# Designing a minibinder against a Streptomyces DUF6415 protein

The target is a DUF6415 family natural product biosynthesis protein from Streptomyces.

Target sequence: MISTDHLAAPMLPSMGLLSEAQVRGQDCVFCGAMAAIDLGRQDAKCLDAVVSWFPRACRACAGGGYVDGLIAAACAACRDLPRPEQMLDLYLRLRHEVRRRLPIAQKAVQSADQGTLGWHAHQRIVDAAKDALLEPTGDDPSPLVLAMRCSELGRRLTDLTPYQPESVALTAARAEARRKTPARSQPPRGAPE

Starting binder: MDREEELKEIFEEFLAWMPRKLKRVRKRFRKLKNDEDAKKELKYELKDFAKDFGEFFRFLLKQ

The predicted pose of the binder on its target:
């Protein structure tokens, strides 16, 4: 569908939904705790301008712990009914995590002996995730329907947690190394703009 | 839009969703035999489907 490079890293919360401390990199972009790990320069479209910012994460989230918070938000979505912009952000981040993990689960299906208990378990998880990703939402879903879609994606992501992609910290380090390898155009990591 | 029309639209969205949500349940029923693995997979899909109903009905009861 789209380049797999963006699937190498978790989707960050939209900058407009974050506190000033999160945007400045003082607090973890995922959970708001004290930040420790640079995630690299990000660009966000703000009206007619592109704004650069330098998000950071706490060690727990950078190691993969952000997923627990995402699942918890998904499970609470129908009860809490967050504002539409928060709900859409949650939905897109859940879809992204399911999409990131799906190829890993597909490889587990390929590696298992067909017909075994392990193969059936992997296949069930893959089938459910594919169905959830293909479910149409329409242009303007009701808040409840979108929340129910988040709840479903949270259940898919729960099943997909054993299929762990590369850590946020390692992904950020590799992206920074790639930017430094071409001689010209990469800004220094951590520099504000 | 008035309240009644809003609830009607939400209900219609849920009903349009229902056949797609049942797809895996129907698949497991078609393959159900005296096989413990098939029973486990059906049970999983039924529990998953029940969560969607539970969320929808809880919303309706709050209206």

Every structure and binding effect here is a computed estimate, not a measurement.

## Step 1: E13F/W17Y/R20E

In the binder's first helix, Glu13 contacts the target's Ser142 and Val145, Trp17 meets Glu135, Met148 and Arg149, and Arg20 forms a salt bridge with Glu135.

E13F/W17Y/R20E is likely a setback. No reliable bound arrangement emerges. Lost polar contacts may matter, but the replacements cannot be judged separately.

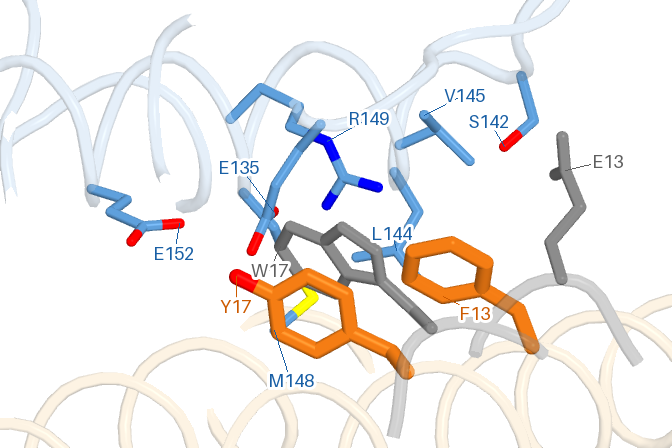
W17Y and E13F near the target's Ser142, Met148 and Arg149, with old side chains gray, new ones orange and target residues blue. In every panel, a dashed line is a polar contact in that particular model; the text goes by what most predictions agree on, which may be fewer bonds.

## Step 2: Y44W/D48W

On the binder's second helix, Tyr44 lies against the target's Arg124 and hydrogen-bonds to Asp159, while Asp48 pairs with Arg155 and Arg156.

Swap in Y44W/D48W and the binder ends up weaker in the prediction, with its placement uncertain. Bulky tryptophans probably suit this charged patch less well than a hydroxyl and a carboxylate.

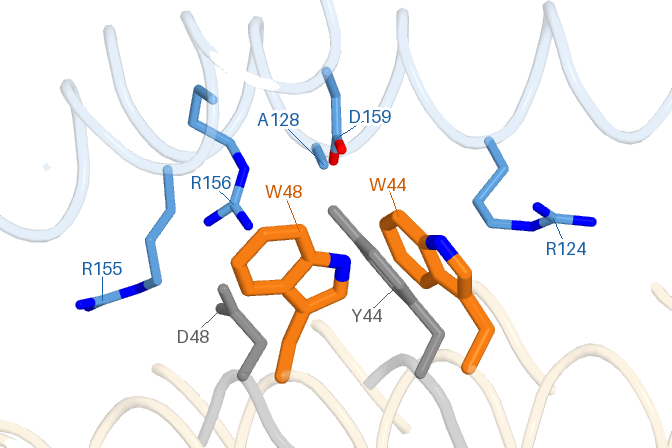
Y44W and D48W beside the target's Arg124, Arg155, Arg156 and Asp159.

## Step 3: R20H/F56V

The binder's Arg20 touches the target's Glu135 and Pro136, and Phe56, in the second helix, covers Leu144 and Met148.

There is reason to expect that R20H/F56V weakens binding. The complex cannot be modelled with confidence. Valine may be too short to cover that hydrophobic surface, though histidine could also contribute.

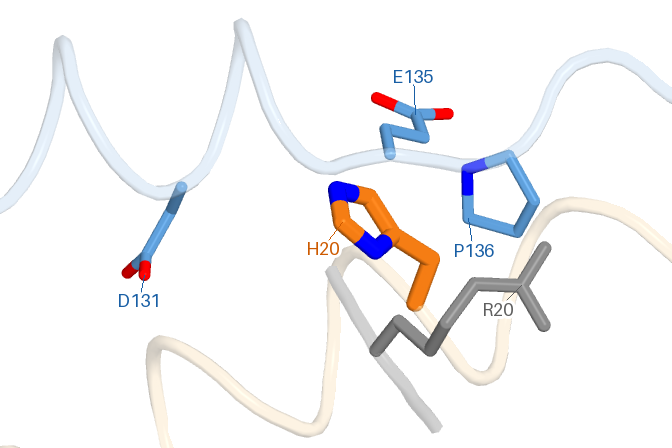
R20H near the target's Asp131, Glu135 and Pro136.

## Step 4: R20P

The binder's Arg20, the salt-bridge partner of the target's Glu135, now changes alone.

The R20P variant is a keeper, predicted to bind better, and becomes the running best. Pro20 makes no lasting target contact, and Trp17 loses Glu135. Meanwhile, the binder's Asp52, Glu55 and Phe59 gain contacts with the target's Met148, Ser151 and Leu81, respectively. Proline often bends a helix, so it may let the binder settle differently.

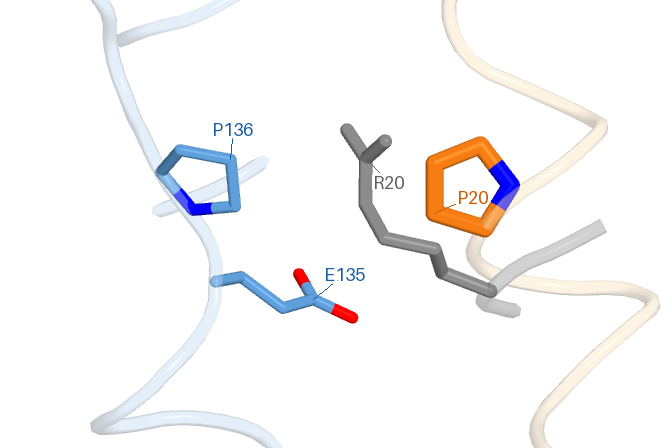
R20P beside the target's Glu135 and Pro136.

## Step 5: W17Y/R58D

The binder's Trp17 now rests on the target's Met148. Arg58, late in the second helix, touches Cys78 but sits near the like-charged Arg79.

Against the running best, W17Y/R58D is computed to be better and is carried forward. Tyr17 keeps Met148 and hydrogen-bonds to Arg149, while Asp58 forms a salt bridge with Arg79. Turning repulsion into attraction plausibly helps, although either replacement could supply the gain.

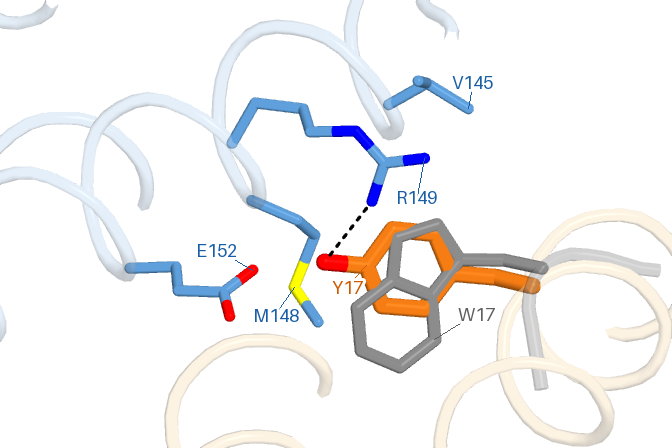
W17Y among the target's Val145, Met148, Arg149 and Glu152.

## Step 6: D37E/Y44E

Early in the binder's second helix, Asp37 grazes the target's Gly115, Leu117 and His120. Tyr44 leans on Arg124.

Modelling suggests that, with D37E/Y44E, the binder loses much of its affinity. No dependable complex is found. Glutamate might seem a natural partner for arginine, but Arg124 may favor the broad face of a ring.

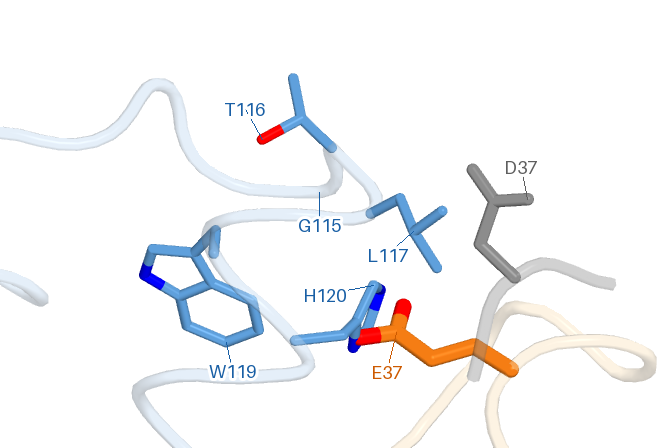
D37E, overlaid on the earlier design's pose, near the target's Gly115, Leu117 and His120.

## Step 7: E45Q/D52E

In the binder's second helix, Glu45 has no persistent partner, while Asp52 touches the target's Met148 and pairs with Arg155.

E45Q/D52E is likely a wash, so the running best stands. Gln45 remains unengaged. Glu52 keeps both contacts but approaches the target's acidic Glu152, and the binder's Glu55 trades its Ser151 hydrogen bond for a salt bridge with Arg155. These shifts may cancel.

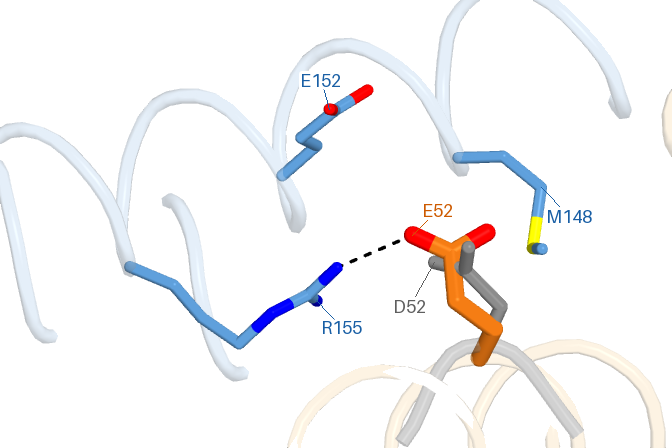
D52E beside the target's Met148, Glu152 and Arg155.

## Step 8: R24D/Y44E

Arg24, in the binder's first helix, touches the target's Asp131 and pairs with Glu135. Tyr44 rests against Arg124.

Swap in R24D/Y44E and the modelled binder ends up far weaker, with no trustworthy placement. The replacement shared with step 6 is Y44E, which casts suspicion on losing the tyrosine without proving the case.

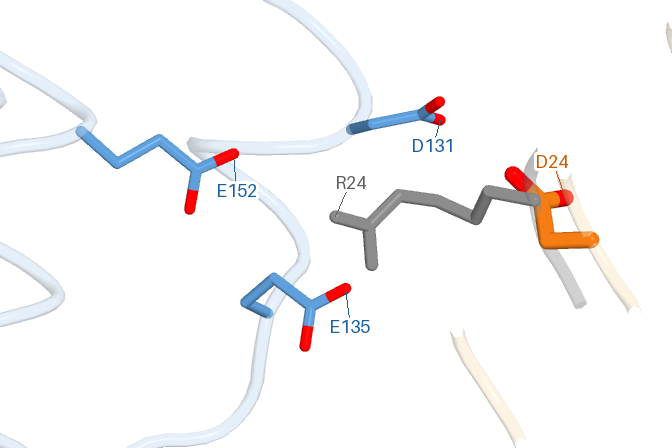
R24D, overlaid on the earlier design's pose, near the target's Asp131, Glu135 and Glu152.

## Step 9: K51Q/F59V

The binder's Lys51 lies along the target's Arg155. Phe59, near the end of the second helix, nestles among Cys78, Leu81, Pro143 and Leu144.

There is reason to expect that K51Q/F59V makes binding much weaker. Gln51 still touches Arg155, but Val59 no longer reaches Leu81 or Pro143. An underfilled hydrophobic pocket is the likelier cause.

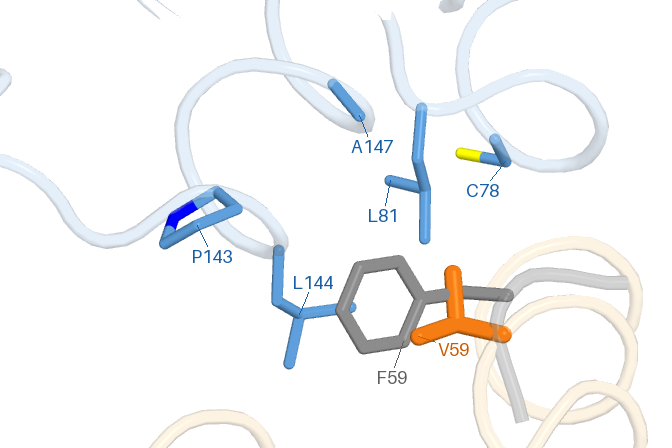
F59V among the target's Cys78, Leu81, Pro143, Leu144 and Ala147.

## Step 10: R24D/F59Y/K62A

The binder's Arg24 pairs with the target's Glu135, Phe59 occupies the pocket by Leu144, and Lys62, near the binder's C-terminus, touches Leu81.

The R24D/F59Y/K62A variant is predicted to bind better and becomes the running best. Tyr59 keeps the pocket contacts, adds Ala147 and hydrogen-bonds to the Leu144 backbone. Ala62 still touches Leu81. Asp24 sits awkwardly near the target's Asp131, but the binder's Lys21 takes over the Glu135 salt bridge. Tyrosine's fit is an appealing explanation, though it is not tested alone.

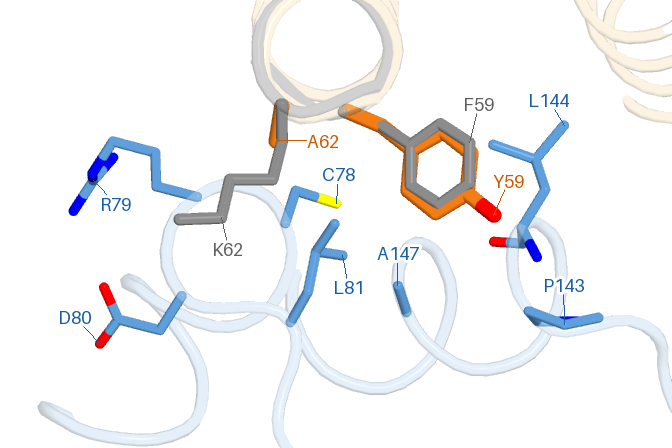
F59Y and K62A around the target's Cys78, Leu81, Pro143, Leu144 and Ala147.

## Step 11: E13F/K27R

In the binder's first helix, Glu13 now touches the target's Leu144, and Lys27 only brushes Asp131.

Against the running best, E13F/K27R is computed to be far worse, and its binding position is unresolved. E13F also appears in step 1, hinting that a ring is unwelcome there despite the hydrophobic neighbors.

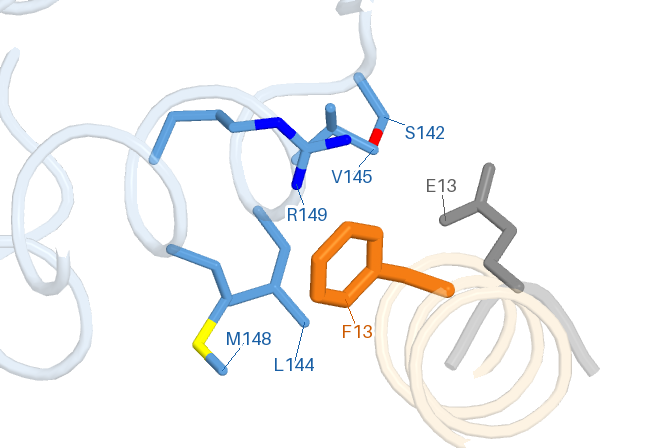
E13F near the target's Ser142, Leu144, Val145 and Met148.

## Step 12: E6L/E13F

Glu6, near the binder's N-terminus, has no regular target contact, while Glu13 lies against the target's Leu144.

Modelling suggests that E6L/E13F costs the binder a great deal of affinity. Again no convincing complex forms. Since position 6 starts outside the interface, Phe13 is the stronger suspect.

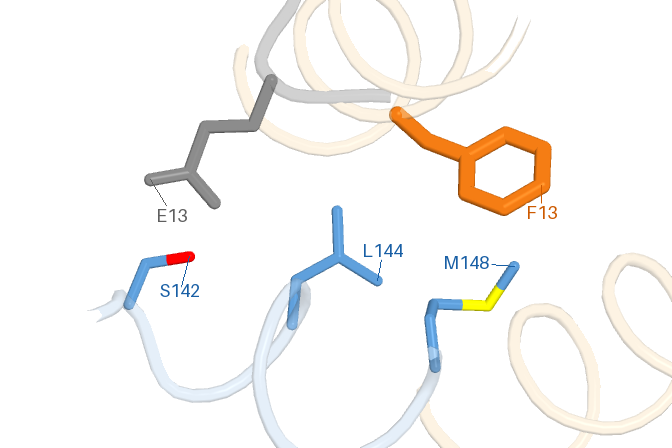
E13F, overlaid on the earlier design's pose, beside the target's Ser142, Leu144 and Met148.

## Step 13: E13F/E55A/A62Q

The binder's Glu13 touches the target's Leu144, and Ala62 touches Leu81. Glu55, in the second helix, meets Met148 and hydrogen-bonds to Ser151.

E13F/E55A/A62Q is likely a setback. Phe13 contacts Leu144 and Val145, and Gln62 adds Arg79, but Ala55 reaches only Cys78. The binder's Tyr59 also loses its hydrogen bond to the target backbone. The added packing apparently fails to repay the lost hydrogen bonds.

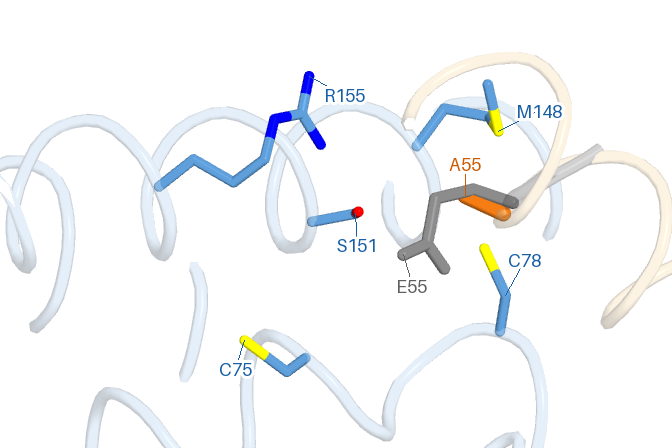
E55A near the target's Cys78, Met148, Ser151 and Arg155.

## Step 14: D37Y/D52E

The binder's Asp37 skims the target's Gly115 and Leu117, while Asp52 contacts Met148 and pairs with Arg155.

Swap in D37Y/D52E and the binder ends up much weaker in the prediction. Tyr37 meets His120, while Glu52 loses the Arg155 salt bridge and nears Glu152. Because D52E is tolerated in step 7, the bulky tyrosine may be shifting the binder, or Glu52 may suit this newer design less well.

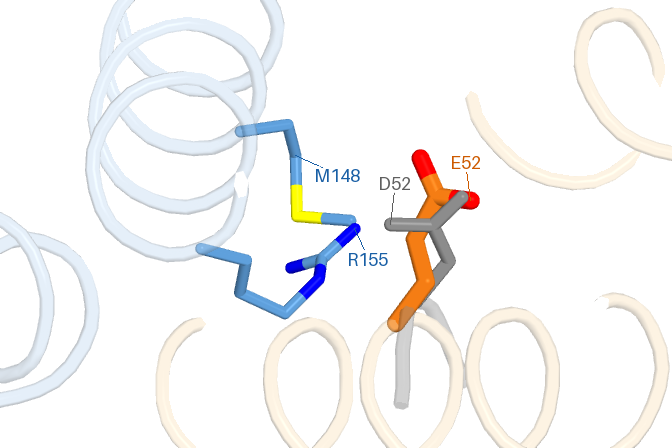
D52E beside the target's Met148 and Arg155.

## Step 15: E9L/K27R

In the binder's first helix, Glu9 has no consistent target contact, and Lys27 only just reaches the target's Asp131.

There is reason to expect that E9L/K27R strengthens binding, and both replacements are kept. Arg27 forms a salt bridge with Asp131, perhaps helped by its longer reach. Leu9 stays off the target, though it could stabilize the helix. The result further implicates E13F in step 11.

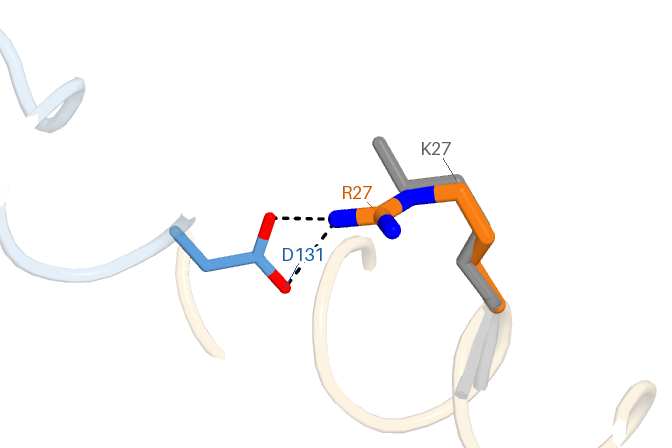
K27R beside the target's Asp131.

## What the target wants

The best design overall comes from step 15 and carries E9L/W17Y/R20P/R24D/K27R/R58D/F59Y/K62A. Its modelled interface is confident, and it is predicted to bind far better than the starting binder.

Final binder: MDREEELKLIFEEFLAYMPPKLKDVRRRFRKLKNDEDAKKELKYELKDFAKDFGEFFDYLLAQ

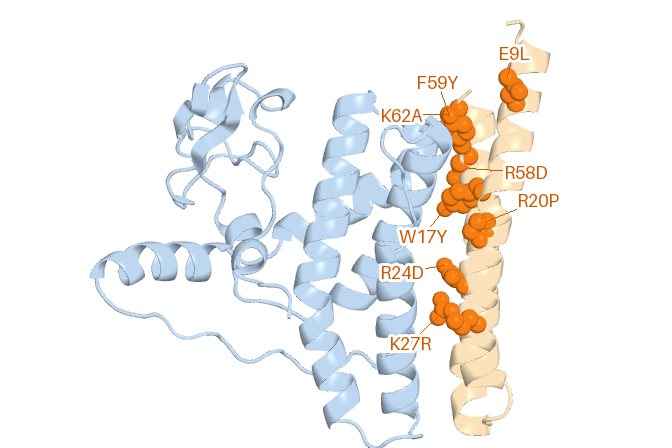
The final complex, with the target pale blue, the binder pale orange and side chains that differ from the start as orange spheres.

The predictions favor aromatic side chains over the target's hydrophobic patch. The binder's Tyr59 fills the pocket formed by Leu81, Pro143, Leu144 and Ala147 and hydrogen-bonds to its backbone, Phe56 covers Leu144 and Met148, and Tyr17 lies on Met148 and Arg149.

Around that patch, they favor complementary charges. The binder's acidic Glu41, Asp48, Asp52 and Asp58 face the target's Arg124, Arg155, Arg156 and Arg79. Its basic Lys21, Arg27, Arg28 and Lys31 face the target's Asp127, Asp131, Glu135 and Glu152. The binder's Glu13, Tyr44 and Glu55 hydrogen-bond to the target's Ser142, Asp159 and Ser151, respectively. Proline at binder position 20, the only replacement tested alone, seems to help indirectly.

The predictions argue against phenylalanine at binder position 13, valine at 56 or 59, glutamate at 44, and tryptophans at 44 and 48. More tentatively, they favor retaining Asp37 and Glu55. All these warnings come from combined replacements, so they are firmest where the same change recurs, as with E13F and Y44E.